# Redesigning a nanobody against an oyster UPAR/Ly6 protein

A helix-borne tyrosine, with an aspartate beside it, marks the site this nanobody covers. The site also spans a second helical stretch and several strands of the target, a UPAR/Ly6 domain-containing protein from oysters (Ostreidae). All structures and binding effects described here are computed, and none has been measured.

Target sequence, possibly a single domain: MVRDICSIAELAPHPPIHCQVCGDYDSNIPCDLASVYKGSFVACTEGAYCMNDVVHEQGNVKTFKRCVNETVCRNLWMSQTSDQDHCTNYGNVMVSGDYSCHYCCTTDRCNRGLIPDPSTYYIKA

Starting nanobody: QVQLQESGGGLVQAGGSLRLSCAASGSTSSFRSMGWYRQAPGKQREFVAISINGITKYAGSVKGRFTISRDNAKNTVYLQMNSLEPEDTAVYYCNVIYGNDEYWGQGTQVTVSA

Folding the sequences together gives this model.
């Protein structure tokens, strides 16, 4: 009986990752500045990934942080952000007008600060 | 629950134009991300255009020919398709993401004849 304990543990659900969460992306309520850099991490019960949304609207920078699933990572990060120079070289490419960058990262506590470390970015084969 | 109603598809000759519409309704009254995808026979569904509020992005194959726009009061997104080519023949799907939920319309057929 003792020898099967490891097999049972390997069948258990993967533990949730922790993300910073602030603001409300769908309601356009951004994080305050302190929450972007110093916010607490919460366990993600509905998603396996962290997302930082960095939205430039009418001269203002709005940041949102949330737990997301793979569908959101594929849409907003892979399709809409990962091939945009002003997002992959954030701060080093001048953009006139409004734009947004949506960063999806995959490791526990990966989304501290404004932009996650590129080594943590979502990659889907 | 979000419901998407597409319209405006049809048959058009190469070089012609069509305007697709997609109205979103349900218990949620506003959406930041509304977009268009398409699927040709035997191919995977592919991105066409997205509107994130006033921010617009396009697939390279349609940039300069297609224009996405929206009417937020009607929760409606539009796709103006100009200079249509036979390669644009596909079923066009409206897409909305809200929270972690993804919603698709039933699709509207666009056929571009030579």

Numbering runs sequentially along each chain, without an antibody scheme. Each design changes the current lead, initially the starting nanobody. Headings name binder residues.

## Arginine 32 to lysine, isoleucine 55 to leucine, isoleucine 97 to leucine, glutamate 102 to aspartate

This design ranks far worse, and no reliable binding mode emerges. In the lead, Arg32 of CDR1 hydrogen-bonds to the target's Asn28 and Tyr25 backbone. Ile55 of CDR2 rests on target Asp98 and Tyr99, while Ile97 and Glu102 of CDR3 meet target Asn75 and Thr71. Keeping each residue's chemical class evidently does not guarantee a fit.

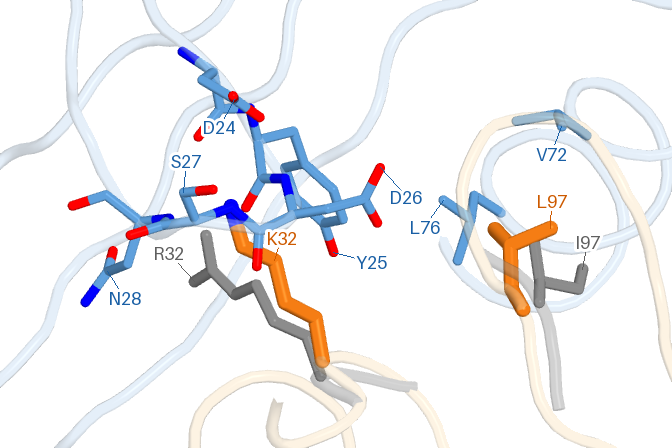
Arginine 32 to lysine and isoleucine 97 to leucine, overlaid on the earlier pose near target Tyr25, Asn28 and Leu76, with old side chains gray, new ones orange and the target blue. Only one of the repeated predictions is pictured each time, with dashes for its possible hydrogen bonds; some don't hold up in repeat predictions, and the text doesn't count them.

## Arginine 32 to glutamine, tyrosine 98 to glycine

The pair ranks far worse, with its placement uncertain. Glutamine lacks arginine's reach and charge, and glycine removes the CDR3 ring that lay against target Asp26. Either loss could matter.

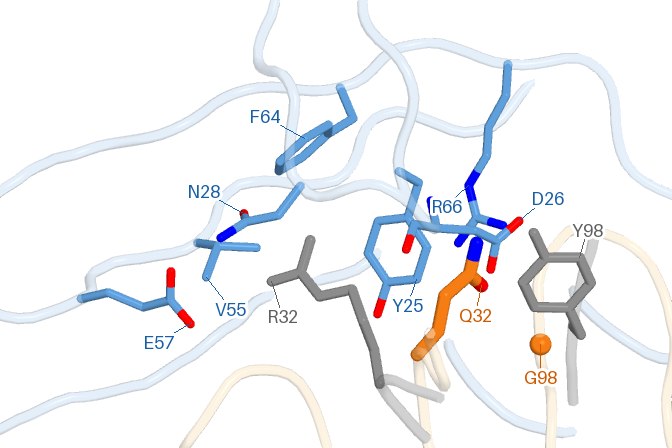
Arginine 32 to glutamine and tyrosine 98 to glycine, overlaid on the earlier pose near target Tyr25, Asp26 and Asn28.

## Isoleucine 55 to tyrosine, tyrosine 98 to serine

The ranking hardly moves, so the lead stays. The binder's Tyr55 gives up target Asp98, keeps Tyr99, reaches His86 and hydrogen-bonds to Gln84. Ser98 only grazes target Asp26. The ring at 98 seems dispensable, unless a gain at 55 masks its loss.

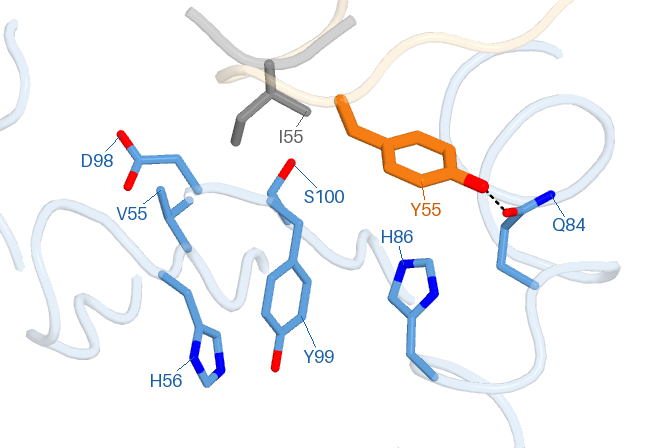
Isoleucine 55 to tyrosine, beside target Gln84, His86 and Tyr99.

## Arginine 32 to lysine, glycine 54 to glutamine, isoleucine 55 to leucine, tyrosine 98 to histidine

These changes rank far worse and yield no dependable complex. Gly54 in CDR2 had no lasting contact to lose. Lys32 and Leu55 recur from the first design, making both suspects without separating them.

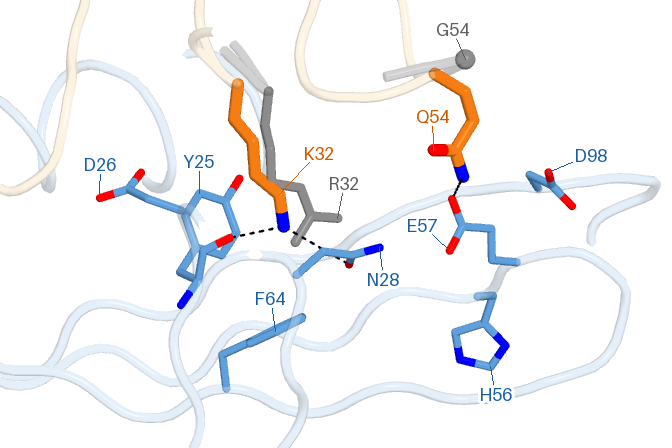
Arginine 32 to lysine and glycine 54 to glutamine, near target Tyr25, Asn28 and Glu57.

## Glycine 99 to phenylalanine, asparagine 100 to arginine

The design ranks far worse, and its position is unresolved. In the lead's CDR3, the Gly99 backbone hydrogen-bonds to target Asp26, while Asn100 lies against target Val68 and bonds with Asn69. Such a close backbone approach may leave little room for bulk.

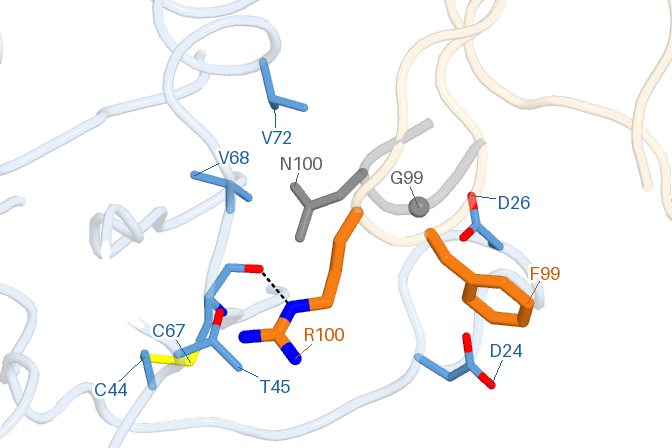
Glycine 99 to phenylalanine and asparagine 100 to arginine, near target Asp26 and Val68.

## Lysine 57 to glutamine, glycine 99 to tyrosine

Again the result ranks far worse, without a trustworthy pose. Lys57 in CDR2 had bonded to the backbone of target Gln80 and Ser100. Its loss may contribute, but an aromatic ring replacing Gly99 is the feature shared with the previous design.

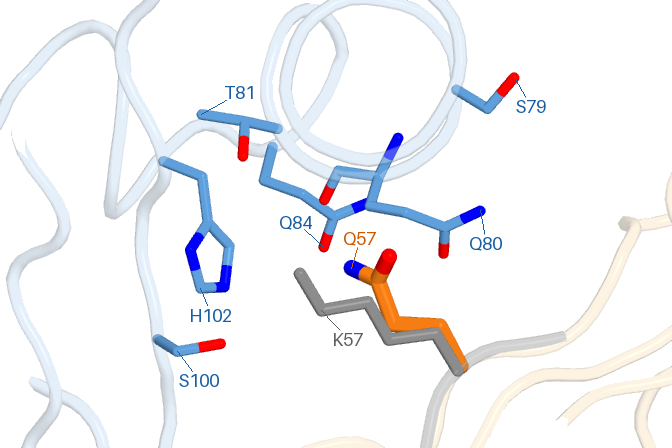
Lysine 57 to glutamine, overlaid on the earlier pose near target Gln80 and Ser100.

## Serine 33 to asparagine, lysine 57 to asparagine

This combination ranks better and becomes the current lead. Ser33 in CDR1 made no steady contact, whereas the longer Asn33 lies against target Tyr25 and hydrogen-bonds to it. Asn57 keeps the bond to the target's Gln80 backbone but drops Ser100, and binder Glu102 gains a bond to target Asn75. The new grip on Tyr25 plausibly helps, although neither change is tested alone.

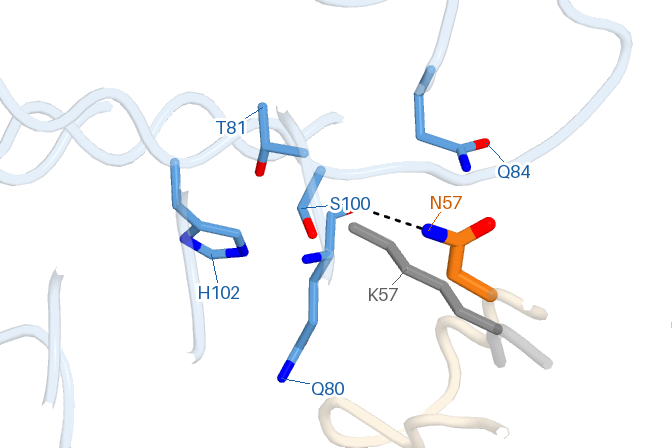
Lysine 57 to asparagine, beside target Gln80 and Ser100.

## Glycine 54 to serine, isoleucine 55 to valine

Both changes carry forward, as the design ranks better. Ser54 supplies a hydroxyl that bonds to target Glu57, where glycine offered nothing. The binder's smaller Val55 retains target Asp98 and Tyr99 and adds Glu57. Small side chains appear to let CDR2 settle against this acidic patch.

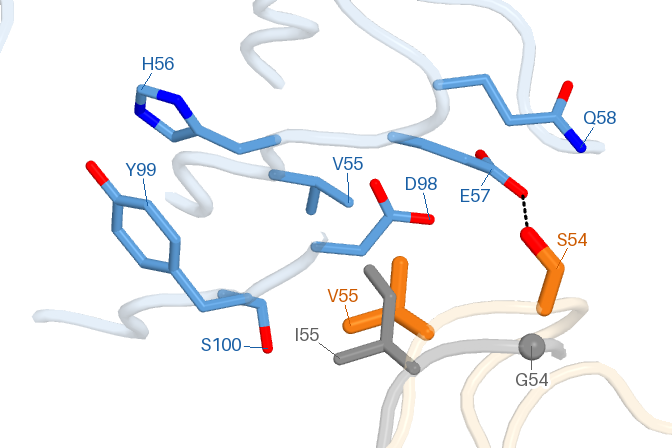
Glycine 54 to serine and isoleucine 55 to valine, near target Glu57, Asp98 and Tyr99.

## Serine 54 to glycine, asparagine 57 to leucine

The nanobody ranks far worse and docks differently. Its bond to target Glu57 disappears, and Gly54 instead pairs with the target's Gly91 backbone. Binder Asn57 only brushes target Gln80 and Gln84 in the lead's model, while Leu57 lands on target Leu33 and Val61. New contacts in another pose need not signal progress.

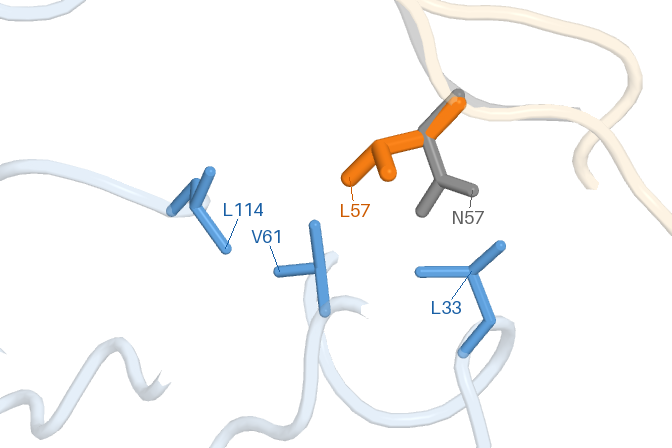
Asparagine 57 to leucine, with the old binder overlaid on the new pose near target Leu33 and Val61.

## Isoleucine 52 to leucine, valine 55 to leucine, asparagine 57 to leucine, tyrosine 98 to arginine

This set ranks far worse, with no convincing placement. Ile52 in CDR2 had only skimmed target Tyr25, Ser100 and His102. Leucines at 55 and 57 have both appeared in poorly ranked designs, and may respectively fit awkwardly and remove a useful polar group.

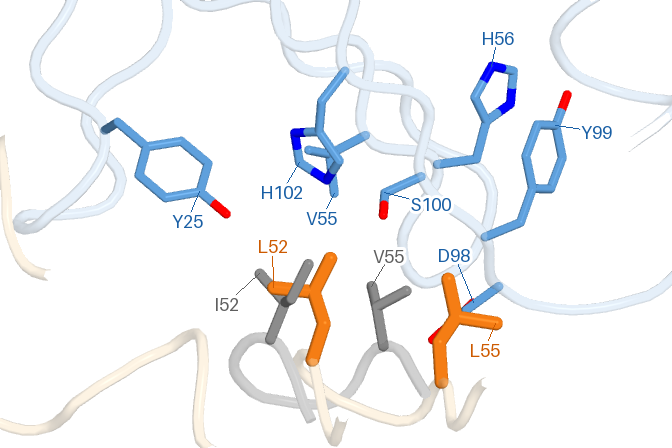
Isoleucine 52 to leucine and valine 55 to leucine, near target Tyr25, Asp98 and Tyr99.

## Isoleucine 50 to glycine, isoleucine 52 to leucine, isoleucine 97 to leucine, tyrosine 98 to arginine

The design ranks better and takes over as the current lead. Leu52 now meets the target's Val55, and Leu97 reaches target Leu76 as well as Asn75. Meanwhile, Gly50 in CDR2 nearly releases target Gln80, Arg98 scarcely meets Asp26, and Arg32 shifts its packing from target Tyr25 and Phe64 to Asp26.

The new hydrophobic pairings may outweigh the losses. Leu52, Leu97 and Arg98 all appeared in far worse designs, so a poor combination does not condemn each member.

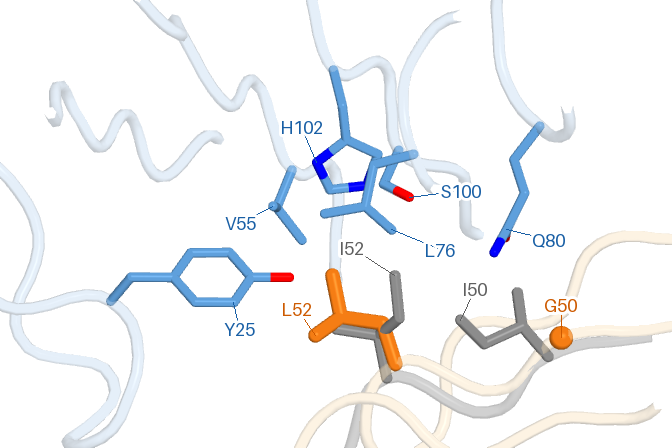
Isoleucine 50 to glycine and isoleucine 52 to leucine, near target Val55 and Gln80.

## Serine 30 to proline, leucine 52 to isoleucine

The design ranks about level with the lead, which is retained. Position 30 in CDR1 makes no steady contact either way. Ile52 trades target Val55 for His102, and Arg32 returns to target Tyr25 and Phe64. Either isomer seems acceptable at 52.

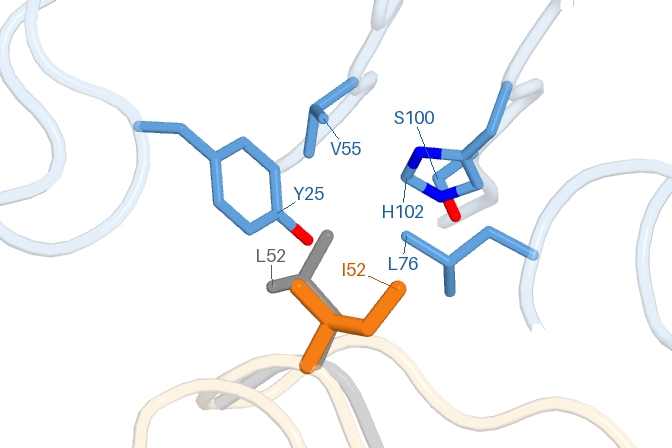
Leucine 52 to isoleucine, near target Val55 and His102.

## Leucine 52 to tryptophan, serine 54 to proline

Together these rank worse. Trp52 hydrogen-bonds to target Tyr25 and spreads across Val55, Phe64 and His102. However, Pro54 cannot reproduce serine's bond to target Glu57, and binder Val55 loses that residue too. The weakened polar contact may cost more than the larger ring gains.

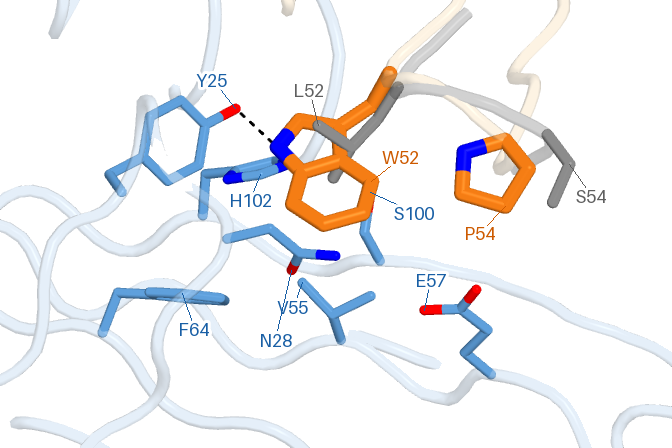
Leucine 52 to tryptophan and serine 54 to proline, near target Tyr25, Glu57 and Phe64.

## Asparagine 95 to leucine, leucine 97 to valine

This design ranks far worse. Asn95 in CDR3 had hydrogen-bonded to target Asn75, which leucine's side chain cannot do, and the shorter Val97 no longer reaches target Leu76. The bonds from binder Glu102 to Asn75 and binder Asn33 to Tyr25 also vanish, suggesting a wider loosening.

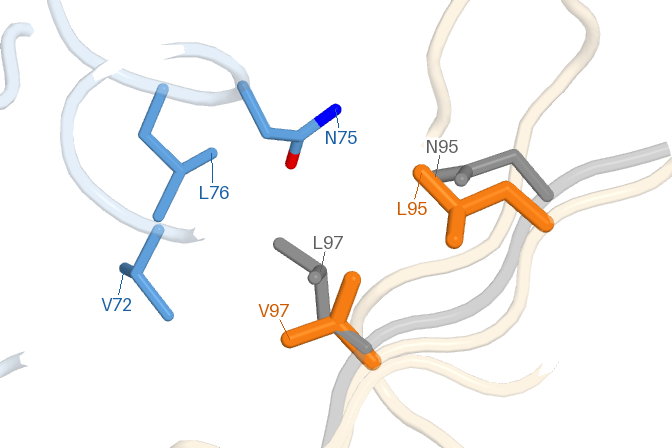
Asparagine 95 to leucine and leucine 97 to valine, beside target Val72, Asn75 and Leu76.

## Arginine 32 to isoleucine, leucine 52 to isoleucine, serine 54 to glycine, valine 55 to leucine

The result ranks far worse. Ile32 touches target Tyr25 and Asp26 but loses arginine's hydrogen bonds. Gly54 and Leu55 both let go of target Glu57, though Leu55 adds Ser100. Ile52, now against target Gln80 and His102, was tolerated earlier, so the lost polar bonds are likelier causes.

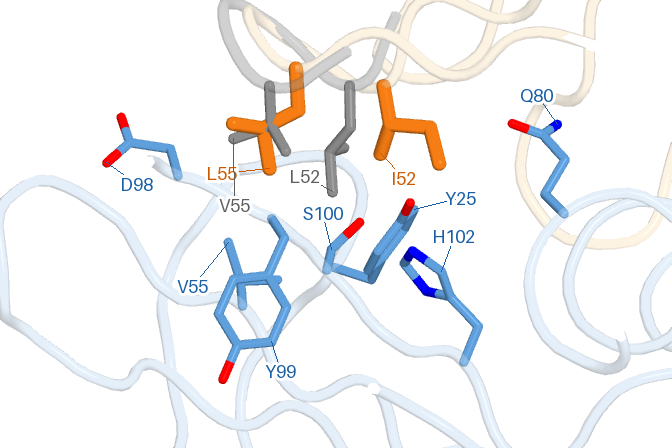
Leucine 52 to isoleucine and valine 55 to leucine, near target Gln80, Tyr99 and His102.

## Arginine 32 to histidine, glutamate 102 to leucine

These changes rank worse. His32 keeps contact with target Asp26 but forfeits the bonds to Tyr25 and Asn28. Leu102 still meets target Thr71 but cannot bond to Asn75. New bonds from binder Ser54 to target Glu57 and Asp98 apparently fail to compensate.

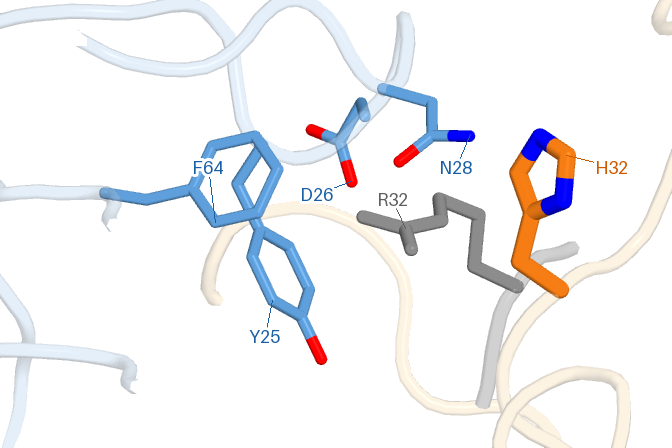
Arginine 32 to histidine, near target Tyr25, Asp26 and Asn28.

## Asparagine 33 to aspartate, asparagine 95 to isoleucine

The pair ranks far worse, and the pose shifts. Asp33 leaves target Tyr25 for the target's Tyr37, Gly113 and Leu114, while Ile95 loses Asn75. Placing a negative charge near target Asp26 may be unfavorable, as may removing the amide at 95.

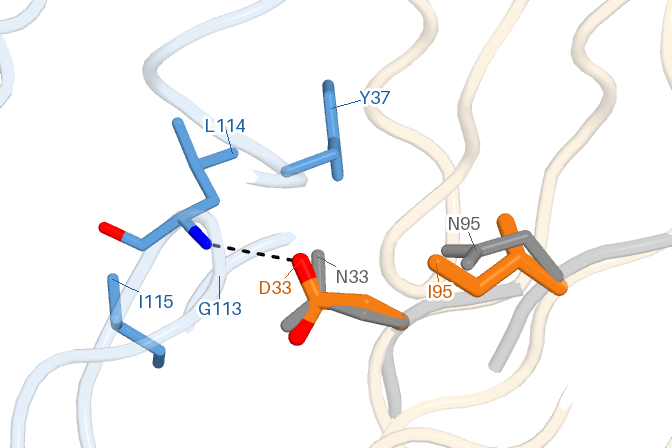
Asparagine 33 to aspartate and asparagine 95 to isoleucine, with the old binder overlaid on the new pose near target Tyr37 and Leu114.

## The resulting nanobody

The best design is the current lead, carrying Asn33, Gly50, Leu52, Ser54, Val55, Asn57, Leu97 and Arg98. It ranks far better than the start, with a confidently predicted interface.

Final sequence: QVQLQESGGGLVQAGGSLRLSCAASGSTSSFRNMGWYRQAPGKQREFVAGSLNSVTNYAGSVKGRFTISRDNAKNTVYLQMNSLEPEDTAVYYCNVLRGNDEYWGQGTQVTVSA

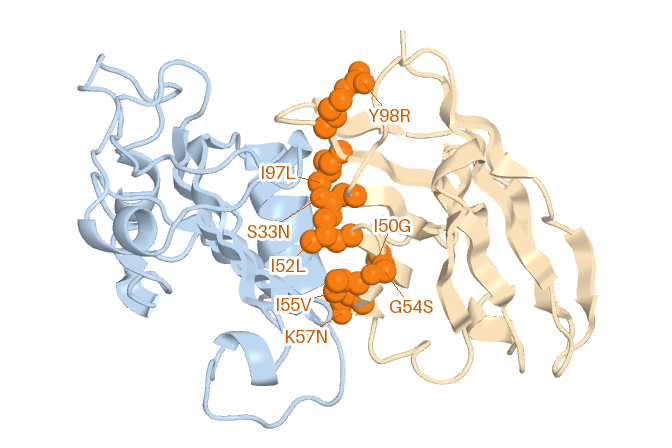
The final complex, with the target pale blue, the binder pale orange and side chains that differ from the start as orange spheres.

## What this target wants

The predictions favor well-placed hydrogen bonds supported by modest hydrophobic contacts, though changes always came in groups and individual roles are inferred.

Around target Tyr25, Asp26 and Asn28, they favor the binder's long Arg32, neutral Asn33 and compact Gly99, with Asn100 holding target Asn69. Target Asn75 draws bonds from binder Asn95, Glu102 and framework Tyr37, while Leu97 reaches target Leu76 and framework Phe47 covers target Ser79 and Gln80.

In CDR2, they favor leucine or isoleucine at 52, a small hydroxyl at 54 for target Glu57, valine at 55, and a polar residue at 57 for the target's Gln80 backbone. Binder positions 30, 50 and 98 appear more forgiving.

The predictions argue against replacing Arg32, putting a ring at 99, using leucine at 55 or 57, or making 95 hydrophobic, since every design containing one of these changes ranks worse.